# Side-chain changes in an antibody against an ArsR family regulator

The target is an ArsR family transcriptional regulator from Pseudomonadota: MTYSESVAADRRLLILRALRESHEYTAAARLLRVFLGSFGRPVSADLVESELAWLAEQGLVTIRAGGETIATLTPRGADAANGLTRVPGVRRPEPGE

The starting antibody Fv is: VH: QVQLQESGPGLVKPSETLSLTCTVSGFSVRNGFWHWVRQAPGKGLEWLGVIMIGRSTHYNTPFTSRLTISVDTSKNQFSLKLSSVTAADTAVYYCAREEDESLQHWGQGTLVTVSS VL: EIVLTQSPDFQSVTPKEKVTITCRASQSVGKYLHWYQQKPDQSPKLLIKHASTLESGIPSRFSGSGSGTDFTLTINSLEAEDAATYYCQQGYDFPLTFGQGTKLEIK

Co-folded model of the target and the binder:
């Protein structure tokens, strides 16, 4: 695993965790970007869109098109966020995460 | 506002262990990728290693047998220990934090001199 | 290990002139190439991340370009305060590496 892959894997877990805590497991990309910033991971809007596309391809979120991207956590995405399944490219949560 | 501050002895004897601490404020040390970088006088920057979330570490190849990076969450600090030092280890040591895939936050640096 | 080679090592430059510094990687690093400025007795300061993204608070006279193995830092209309050493750094693979540095002085 490269350094860039390790950083991306952490960011992806944080997105899944944000969605797990969101109303109806759903959030706009702009709000997910704000969440990442609050955890000390400020990133561009383009990077958030790229990460959501990747997570959707893995079946961890679904994406609704529109003026702004809206993401919803899938059951498999919730399992990854809780450490109940291993997804290459997503960091495993620590006990208590 | 994330701030980092190195601390530790400025003079270390050859063959002993160099020990430095980086105190972090404005952010939890539990939630980041924490780096050590050094710069010998008049020379370039040399990456030493990183401690990542979950306490996983990766060290630059020349240091794999001598370097330990660790975290103390109760003090919100991370640390460097470099054993068996020689004059070649004389440098300014920086702690740094990754943000948006680059090293955006740096401490002010502390000079460590290895001398008898 | 990915070696970054900067050019030139040193340049003395007239104020208001354009300066170009190159960084070549021994293998592709994609866009995971960052530029830092270091003034004497100071810690490095991030200028540009991901090859071309200007960091907040950095003057617009700084720009970056490139991907893969060939990268360029450009300073349009050099100011006296830009006298410093500049480093490229790859954040693609372990170990993280820096270029050897480029020192700019003002004539």
């Amino acid at each position: 695993m490269t350094y860039s892959e390790s950083v991306a894997a952490d960011r992806r877990l944080l997105i899944l965790r944000a969605l797990r805590e969101s109303h109806e497991y759903t959030a706009a990309a702009r709000l997910l970007r704000v969440f990442l910033g609050s955890f000390g991971r400020p990133v561009s809007a383009d990077l958030v869109e790229s990460e959501l596309a990747w997570l959707a391809e893995q079946g961890l979120v679904t994406i609704r098109a529109g003026g702004e991207t809206i993401a919803t956590l899938t059951p498999r995405g919730a399992d990854a966020a809780n450490g109940l399944t291993r997804v290459p490219g997503v960091r495993r949560p620590e006990p208590g995460e | 506002q994330v701030q980092l501050q190195e601390s530790g002895p400025g003079l270390v004897k050859p063959s002993e262990t160099l020990s430095l601490t980086c105190t972090v404020s404005g952010f939890s040390v539990r939630n980041g990728f924490w780096h050590w970088v050094r710069q010998a006088p008049g020379k370039g920057l040399e990456w030493l290693g990183v401690i990542m979330i979950g306490r996983s570490t990766h060290y630059n190849t020349p240091f794999t047998s001598r370097l330990t990076i660790s975290v103390d969450t109760s003090k919100n600090q991370f640390s460097l220990k470099l054993s068996s030092v020689t004059a070649a280890d004389t440098a300014v040591y920086y702690c740094a934090r990754e943000e948006d895939e680059s090293l955006q936050h740096w401490g002010q640096g502390t000079l460590v001199t290895v001398s008898s | 290990e990915i070696v970054l080679t900067q050019s030139p090592d040193f340049q003395s430059v007239t104020p208001k002139e354009k300066v170009t510094i190159t960084c070549r990687a021994s293998q592709s690093v994609g866009k995971y190439l960052h530029w830092y400025q270091q003034k004497p007795d100071q810690s490095p300061k991030l200028l540009i991340k991901h090859a071309s993204t200007l960091e907040s608070g950095i003057p617009s006279r700084f720009s970056g370009s490139g991907s893969g193995t060939d990268f360029t830092l450009t300073i349009n209309s050099l100011e006296a305060e830009d006298a410093a050493t500049y480093y490229c750094q790859q954040g693609y693979d372990f170990p993280l590496t820096f270029g050897q540095g480029t020192k700019l002085e003002i004539k």

Residues are numbered sequentially along each chain, without an antibody numbering scheme. Every structure here is computed, and every gain, loss or neutral effect is an estimate rather than a measurement.

The site spans three parts of the target. Light-chain CDR3 lies against target T2, Y3 and S4, where the first helix begins, while heavy-chain loops follow that helix to V7, D10 and R11. Heavy-chain CDR1 and CDR3 meet target F39 to V43, and heavy-chain CDR2 reaches target R91 and E94 in the C-terminal loop. Each variant is compared with the template, the best design so far, which is initially the starting Fv.

1. Carrying light-chain Y92S, the antibody is predicted to bind far worse than the template. The tyrosine hydrogen-bonds through its backbone to target T2, Y3 and S4, whereas the serine variant cannot be placed reliably. Serine has the same backbone groups, so the ring may help hold the loop in position. Tyrosine stays.

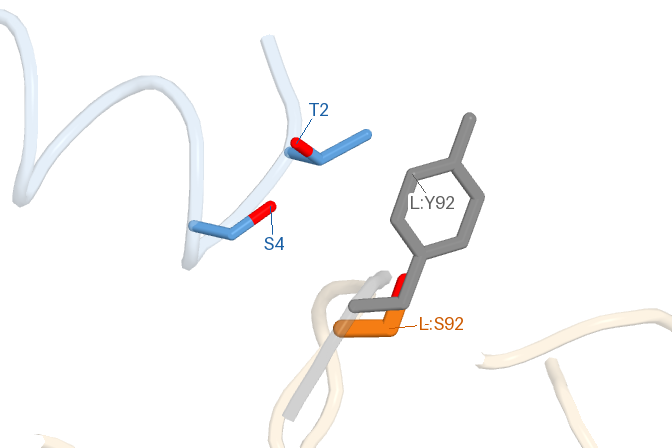
Light-chain Y92S beside target T2 and S4, with the old side chain gray, the new one orange and target residues blue. Here and below, any dashes link polar atoms that lie close in one sampled model; a bond that most other predictions lack is treated as absent in the text.

2. With heavy-chain R55W, the modelled interaction is essentially undisturbed. Arginine only grazes target E94, while tryptophan rests against target M1, A9 and R91. However, heavy-chain N31 loses its backbone hydrogen bond to target R41, and heavy-chain I53 leaves target R91. The gains and losses appear to cancel, and the template is kept.

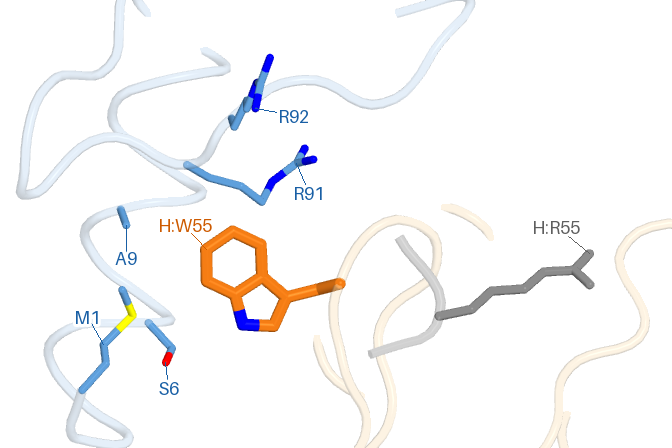
Heavy-chain R55W with target M1, S6, A9, R91 and R92, the old antibody overlaid on the new pose.

3. The computed outcome of heavy-chain E101Y is a greatly destabilized complex. Glutamate lies against target V7 and forms a salt bridge with target R11. No dependable structure emerges for the variant, but the lost charge, the added bulk beside the helix, or both could be responsible. The change is dropped.

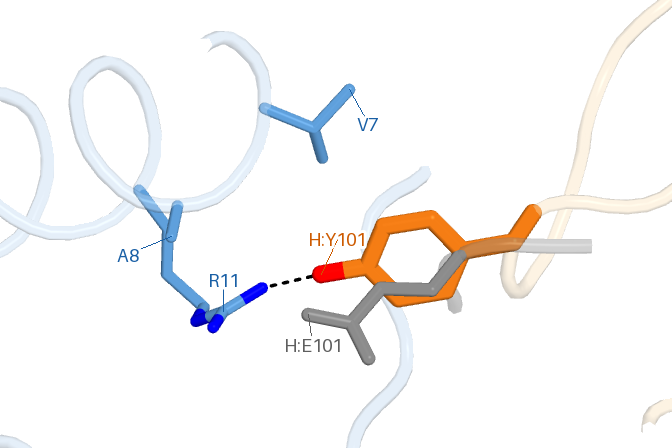
Heavy-chain E101Y beside target V7, A8 and R11.

4. Carrying light-chain L96D, the antibody is expected to bind far more weakly. Leucine gives the ring of target Y3 a nonpolar surface to rest on. Aspartate would probably put a poorly solvated charge there, although the variant's position is uncertain. Leucine is retained.

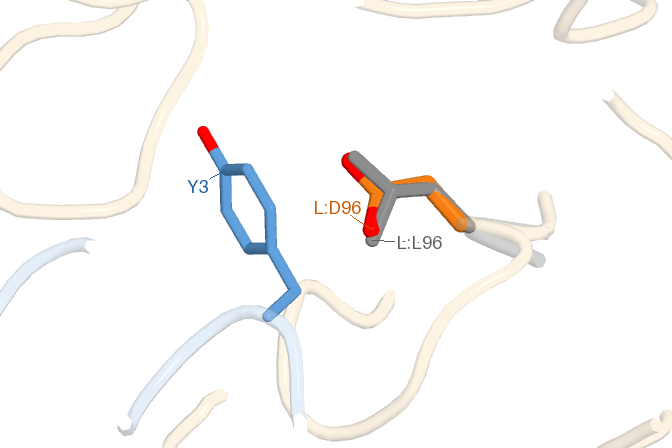
Light-chain L96D near target Y3, with the variant overlaid on the template's pose.

5. Due to light-chain D93T, the predicted interaction is severely undermined. Aspartate touches target T2, and with threonine the arrangement of the complex is unresolved. That modest contact does not explain so large a loss, though a β-branched side chain might disturb the loop. The template stands.

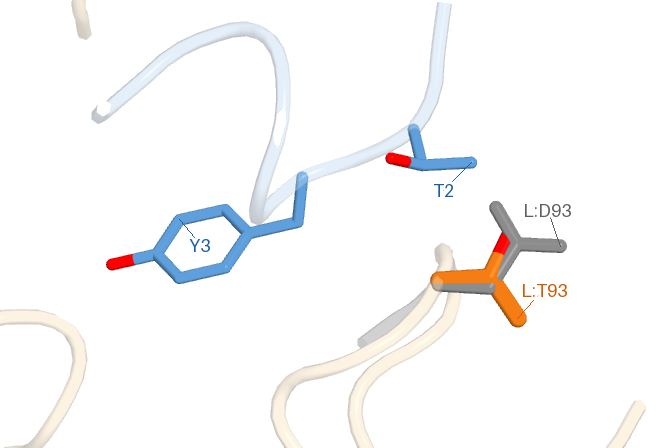
Light-chain D93T near target T2 and Y3, superimposed on the template's pose.

6. Heavy-chain N31R leaves the computed stability of the complex about unchanged. The backbone hydrogen bond to target R41 gives way to packing against target F39. Meanwhile, target R41 gains a contact with heavy-chain F33 and a salt bridge with heavy-chain E98, which may compensate. The change is not carried forward.

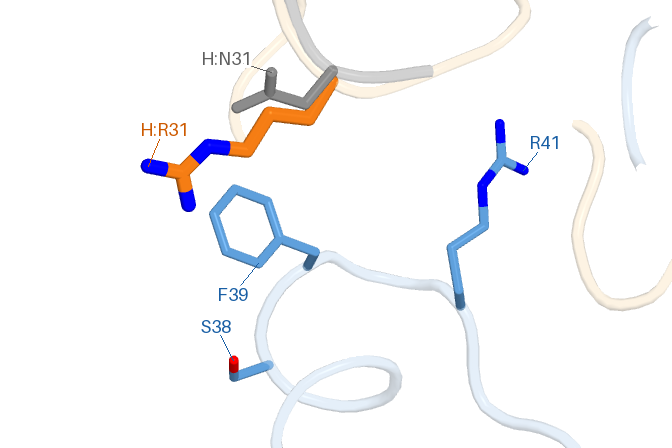
Heavy-chain N31R beside target S38, F39 and R41.

7. Carrying heavy-chain E98K + D100W, the antibody is predicted to bind far worse. In the template, the glutamate contacts target V7 and the aspartate target V43, but the variant's contacts cannot be assigned. Removing two acids and adding a lysine may suit a site containing target R11 and R41 poorly, and tryptophan may crowd it. The effects cannot be separated, and both changes are discarded.

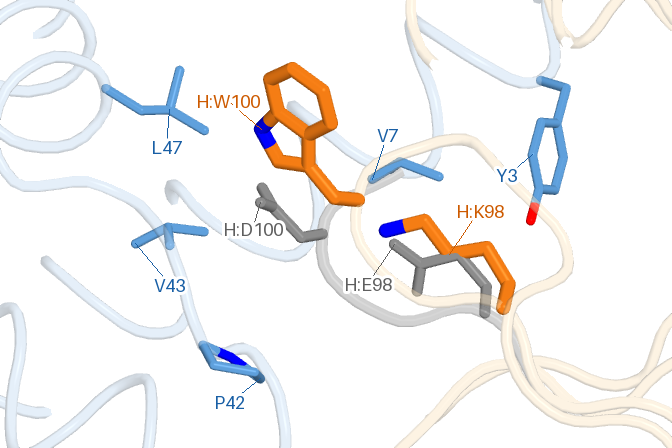
Heavy-chain E98K + D100W with target Y3, V7, P42, V43 and L47.

8. Due to heavy-chain G54Y, the modelled interaction is much weaker. The glycine backbone hydrogen-bonds to target E94, and the tyrosine variant finds no convincing fit. Glycine permits tight turns and close approaches that a large ring may prevent, and it remains in the template.

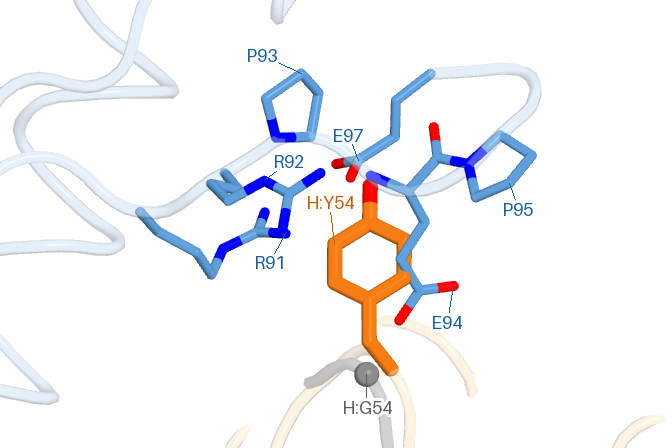
Heavy-chain G54Y overlaid on the template's pose, with target R91, R92, P93, E94, P95 and E97.

9. The predicted outcome of heavy-chain D100I is strong destabilization. Aspartate sits against target V43, and where isoleucine would sit is unclear. A nonpolar neighbour might seem to invite a nonpolar residue, yet this result, like variant 7, suggests a preference for a small or acidic one. Aspartate stays.

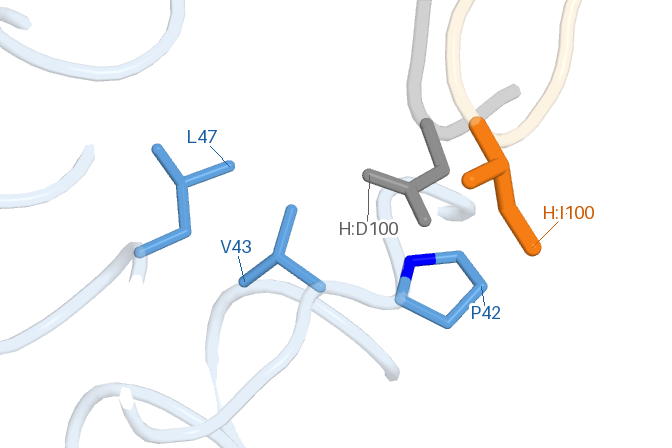
Heavy-chain D100I beside target P42, V43 and L47.

10. Carrying light-chain D93P, the antibody has a far lower expected affinity. Aspartate contacts target T2, while the proline variant yields no trustworthy geometry. Proline and threonine both remove the charge and alter backbone preferences, so either may upset the hydrogen bonds of neighbouring light-chain Y92. The change is set aside.

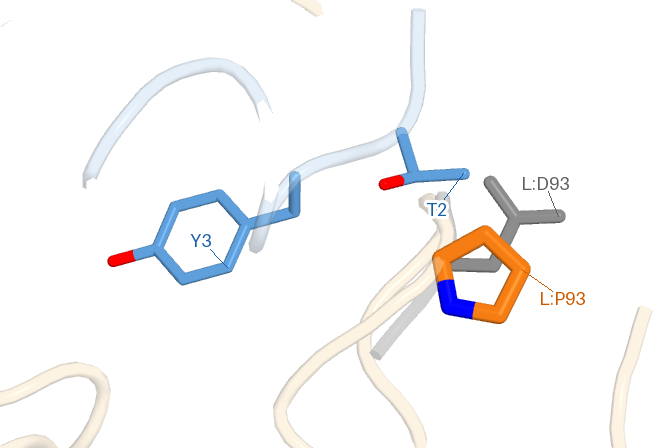
Light-chain D93P near target T2 and Y3, superimposed on the template's pose.

11. Due to heavy-chain I53V + light-chain L96V, the computed interaction is undermined. The isoleucine lies against target D10 and R91, and the leucine against target Y3. Each valine is a carbon smaller and may loosen the packing, but the variant's placement is doubtful and neither change can be blamed alone. Neither is kept.

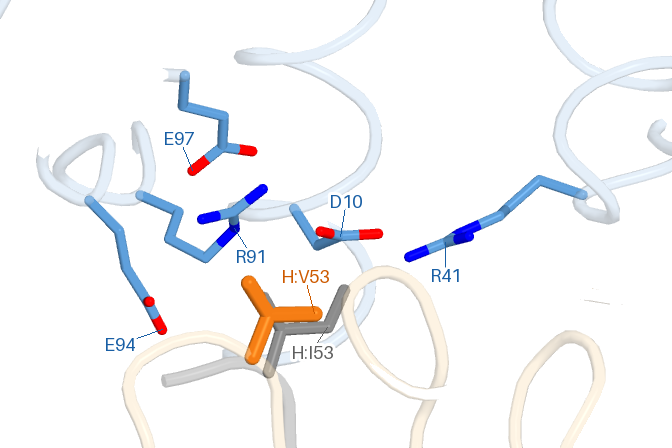
Heavy-chain I53V with target D10, R41, R91, E94 and E97.

12. Heavy-chain M52S is predicted to destabilize the complex greatly. Methionine only brushes target S6, and the serine variant has no well-defined binding mode. Direct contacts do not account for the loss, so the long side chain may instead support the surrounding loops. Methionine is retained.

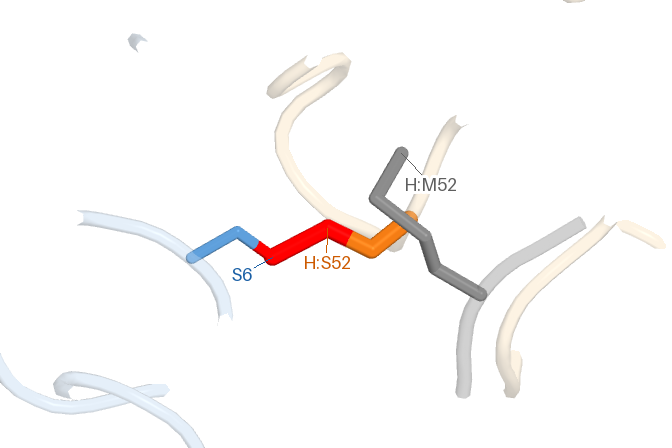
Heavy-chain M52S beside target S6.

13. Carrying heavy-chain I53N, the antibody is predicted to bind far better than the template. Where isoleucine pressed against target D10 and R91, asparagine hydrogen-bonds to target D10 and R41. An amide both donates and accepts hydrogen bonds, which probably suits this acid and base better than isoleucine or valine does. Heavy-chain R55 also gains a salt bridge with target E94, while heavy-chain N31 and G54 lose their backbone bonds to target R41 and E94, respectively. This variant becomes the template.

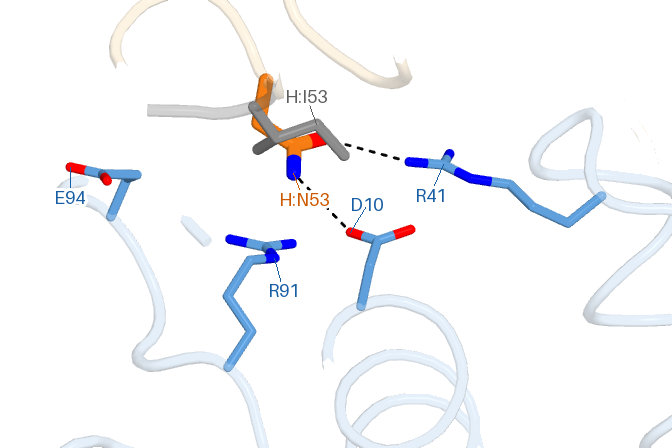
Heavy-chain I53N with target D10, R41, R91 and E94.

14. Due to heavy-chain F33N, the modelled interaction is weakened. Phenylalanine spreads across target Y3, S6, V7 and D10, whereas asparagine only hydrogen-bonds to target Y3. Heavy-chain N31, M52 and N53 gain packing against target F39, Y3 and R41, respectively, and heavy-chain H35 loses its packing against target Y3. The new contacts apparently cannot replace a ring covering the helix, and phenylalanine stays.

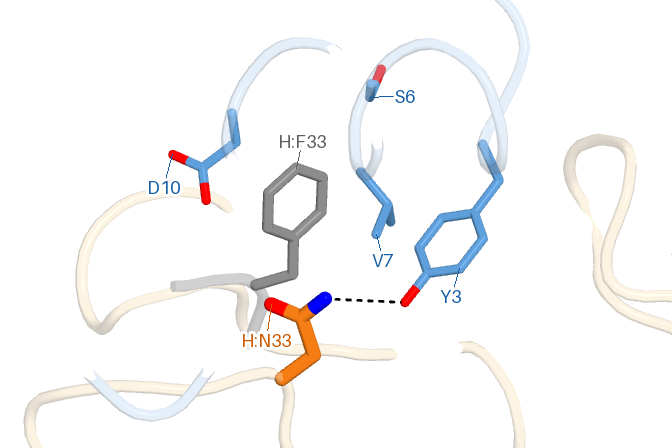
Heavy-chain F33N beside target Y3, S6, V7 and D10.

15. The computed outcome of heavy-chain S56R + light-chain Y32H is a more stable complex. Serine has no consistent target contact, but arginine reaches target E94 to form a salt bridge. Histidine rests against target S4, as tyrosine did. Target Y3 gains packing from heavy-chain M52 and E98, and a hydrogen bond from the latter. In exchange, heavy-chain F33 leaves target S6, heavy-chain E101 loses its bridge to target R11, and light-chain Y92 gives up a hydrogen bond to target S4. The new charge pair may contribute, but neither change is tested alone. Both enter the template.

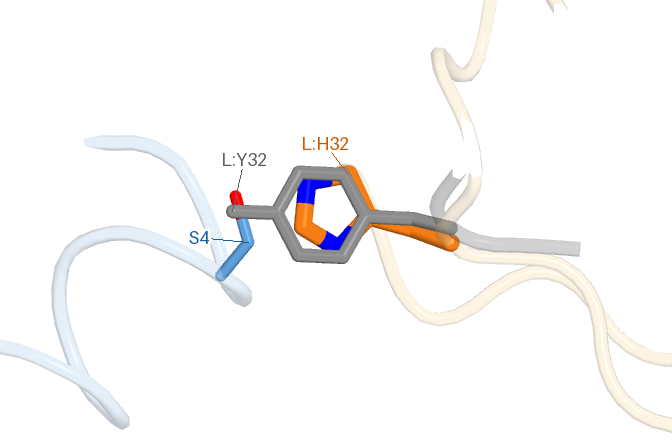
Light-chain Y32H beside target S4.

16. Carrying heavy-chain G32A, the antibody is expected to bind better than the template. Glycine makes only glancing contact with target R41, and alanine with target F39 and R41, while heavy-chain R97 loses its hydrogen bond to the backbone of target G40. These contacts do not explain the gain, although alanine may stiffen CDR1 in a useful shape. The change is kept.

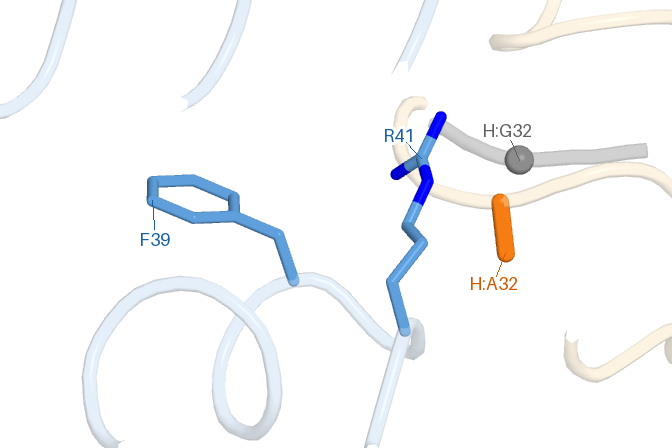
Heavy-chain G32A beside target F39 and R41.

The best design overall is variant 16, which combines heavy-chain G32A + I53N + S56R with light-chain Y32H. Its interface is modelled with confidence, and it is predicted to bind far better than the starting Fv.

Its sequence is: VH: QVQLQESGPGLVKPSETLSLTCTVSGFSVRNAFWHWVRQAPGKGLEWLGVIMNGRRTHYNTPFTSRLTISVDTSKNQFSLKLSSVTAADTAVYYCAREEDESLQHWGQGTLVTVSS VL: EIVLTQSPDFQSVTPKEKVTITCRASQSVGKHLHWYQQKPDQSPKLLIKHASTLESGIPSRFSGSGSGTDFTLTINSLEAEDAATYYCQQGYDFPLTFGQGTKLEIK

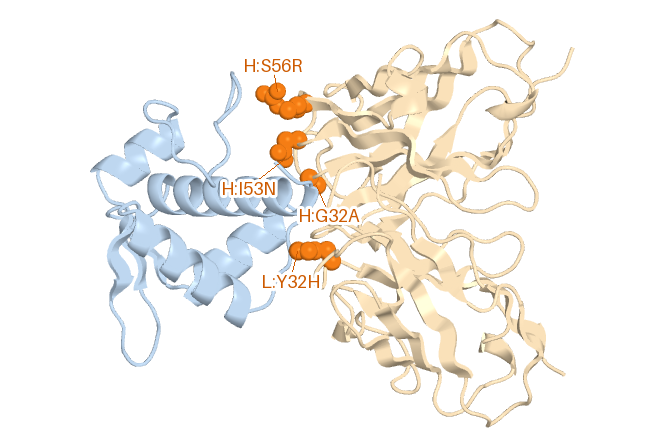
The whole final complex, with the target pale blue, the antibody pale orange and side chains that differ from the start as orange spheres.

At the target's N-terminus, the predictions favor backbone pairing and a snug enclosure for target Y3. Light-chain G91 and Y92 supply the pairing. Light-chain F94 and L96 and heavy-chain M52 provide nonpolar packing, while heavy-chain H35 and E98 hydrogen-bond to the tyrosine.

Around the target's charged residues, they favor complementary partners. The clearest case is an amide at heavy-chain 53, joining target D10 and R41, with an aromatic ring nearby at heavy-chain 33. In the final model, heavy-chain D100 pairs with target R11, and heavy-chain R55 and R56 with target E97 and E94, respectively. Alanine is preferred to glycine at heavy-chain 32.

The predictions disfavor replacing the heavy-chain CDR3 acids with bulky nonpolar or aromatic residues, putting an acid at light-chain 96, or exchanging heavy-chain F33, heavy-chain M52 or light-chain Y92 for a small polar residue. They also favor preserving heavy-chain G54 and light-chain D93, which may matter more for loop shape than for direct contact.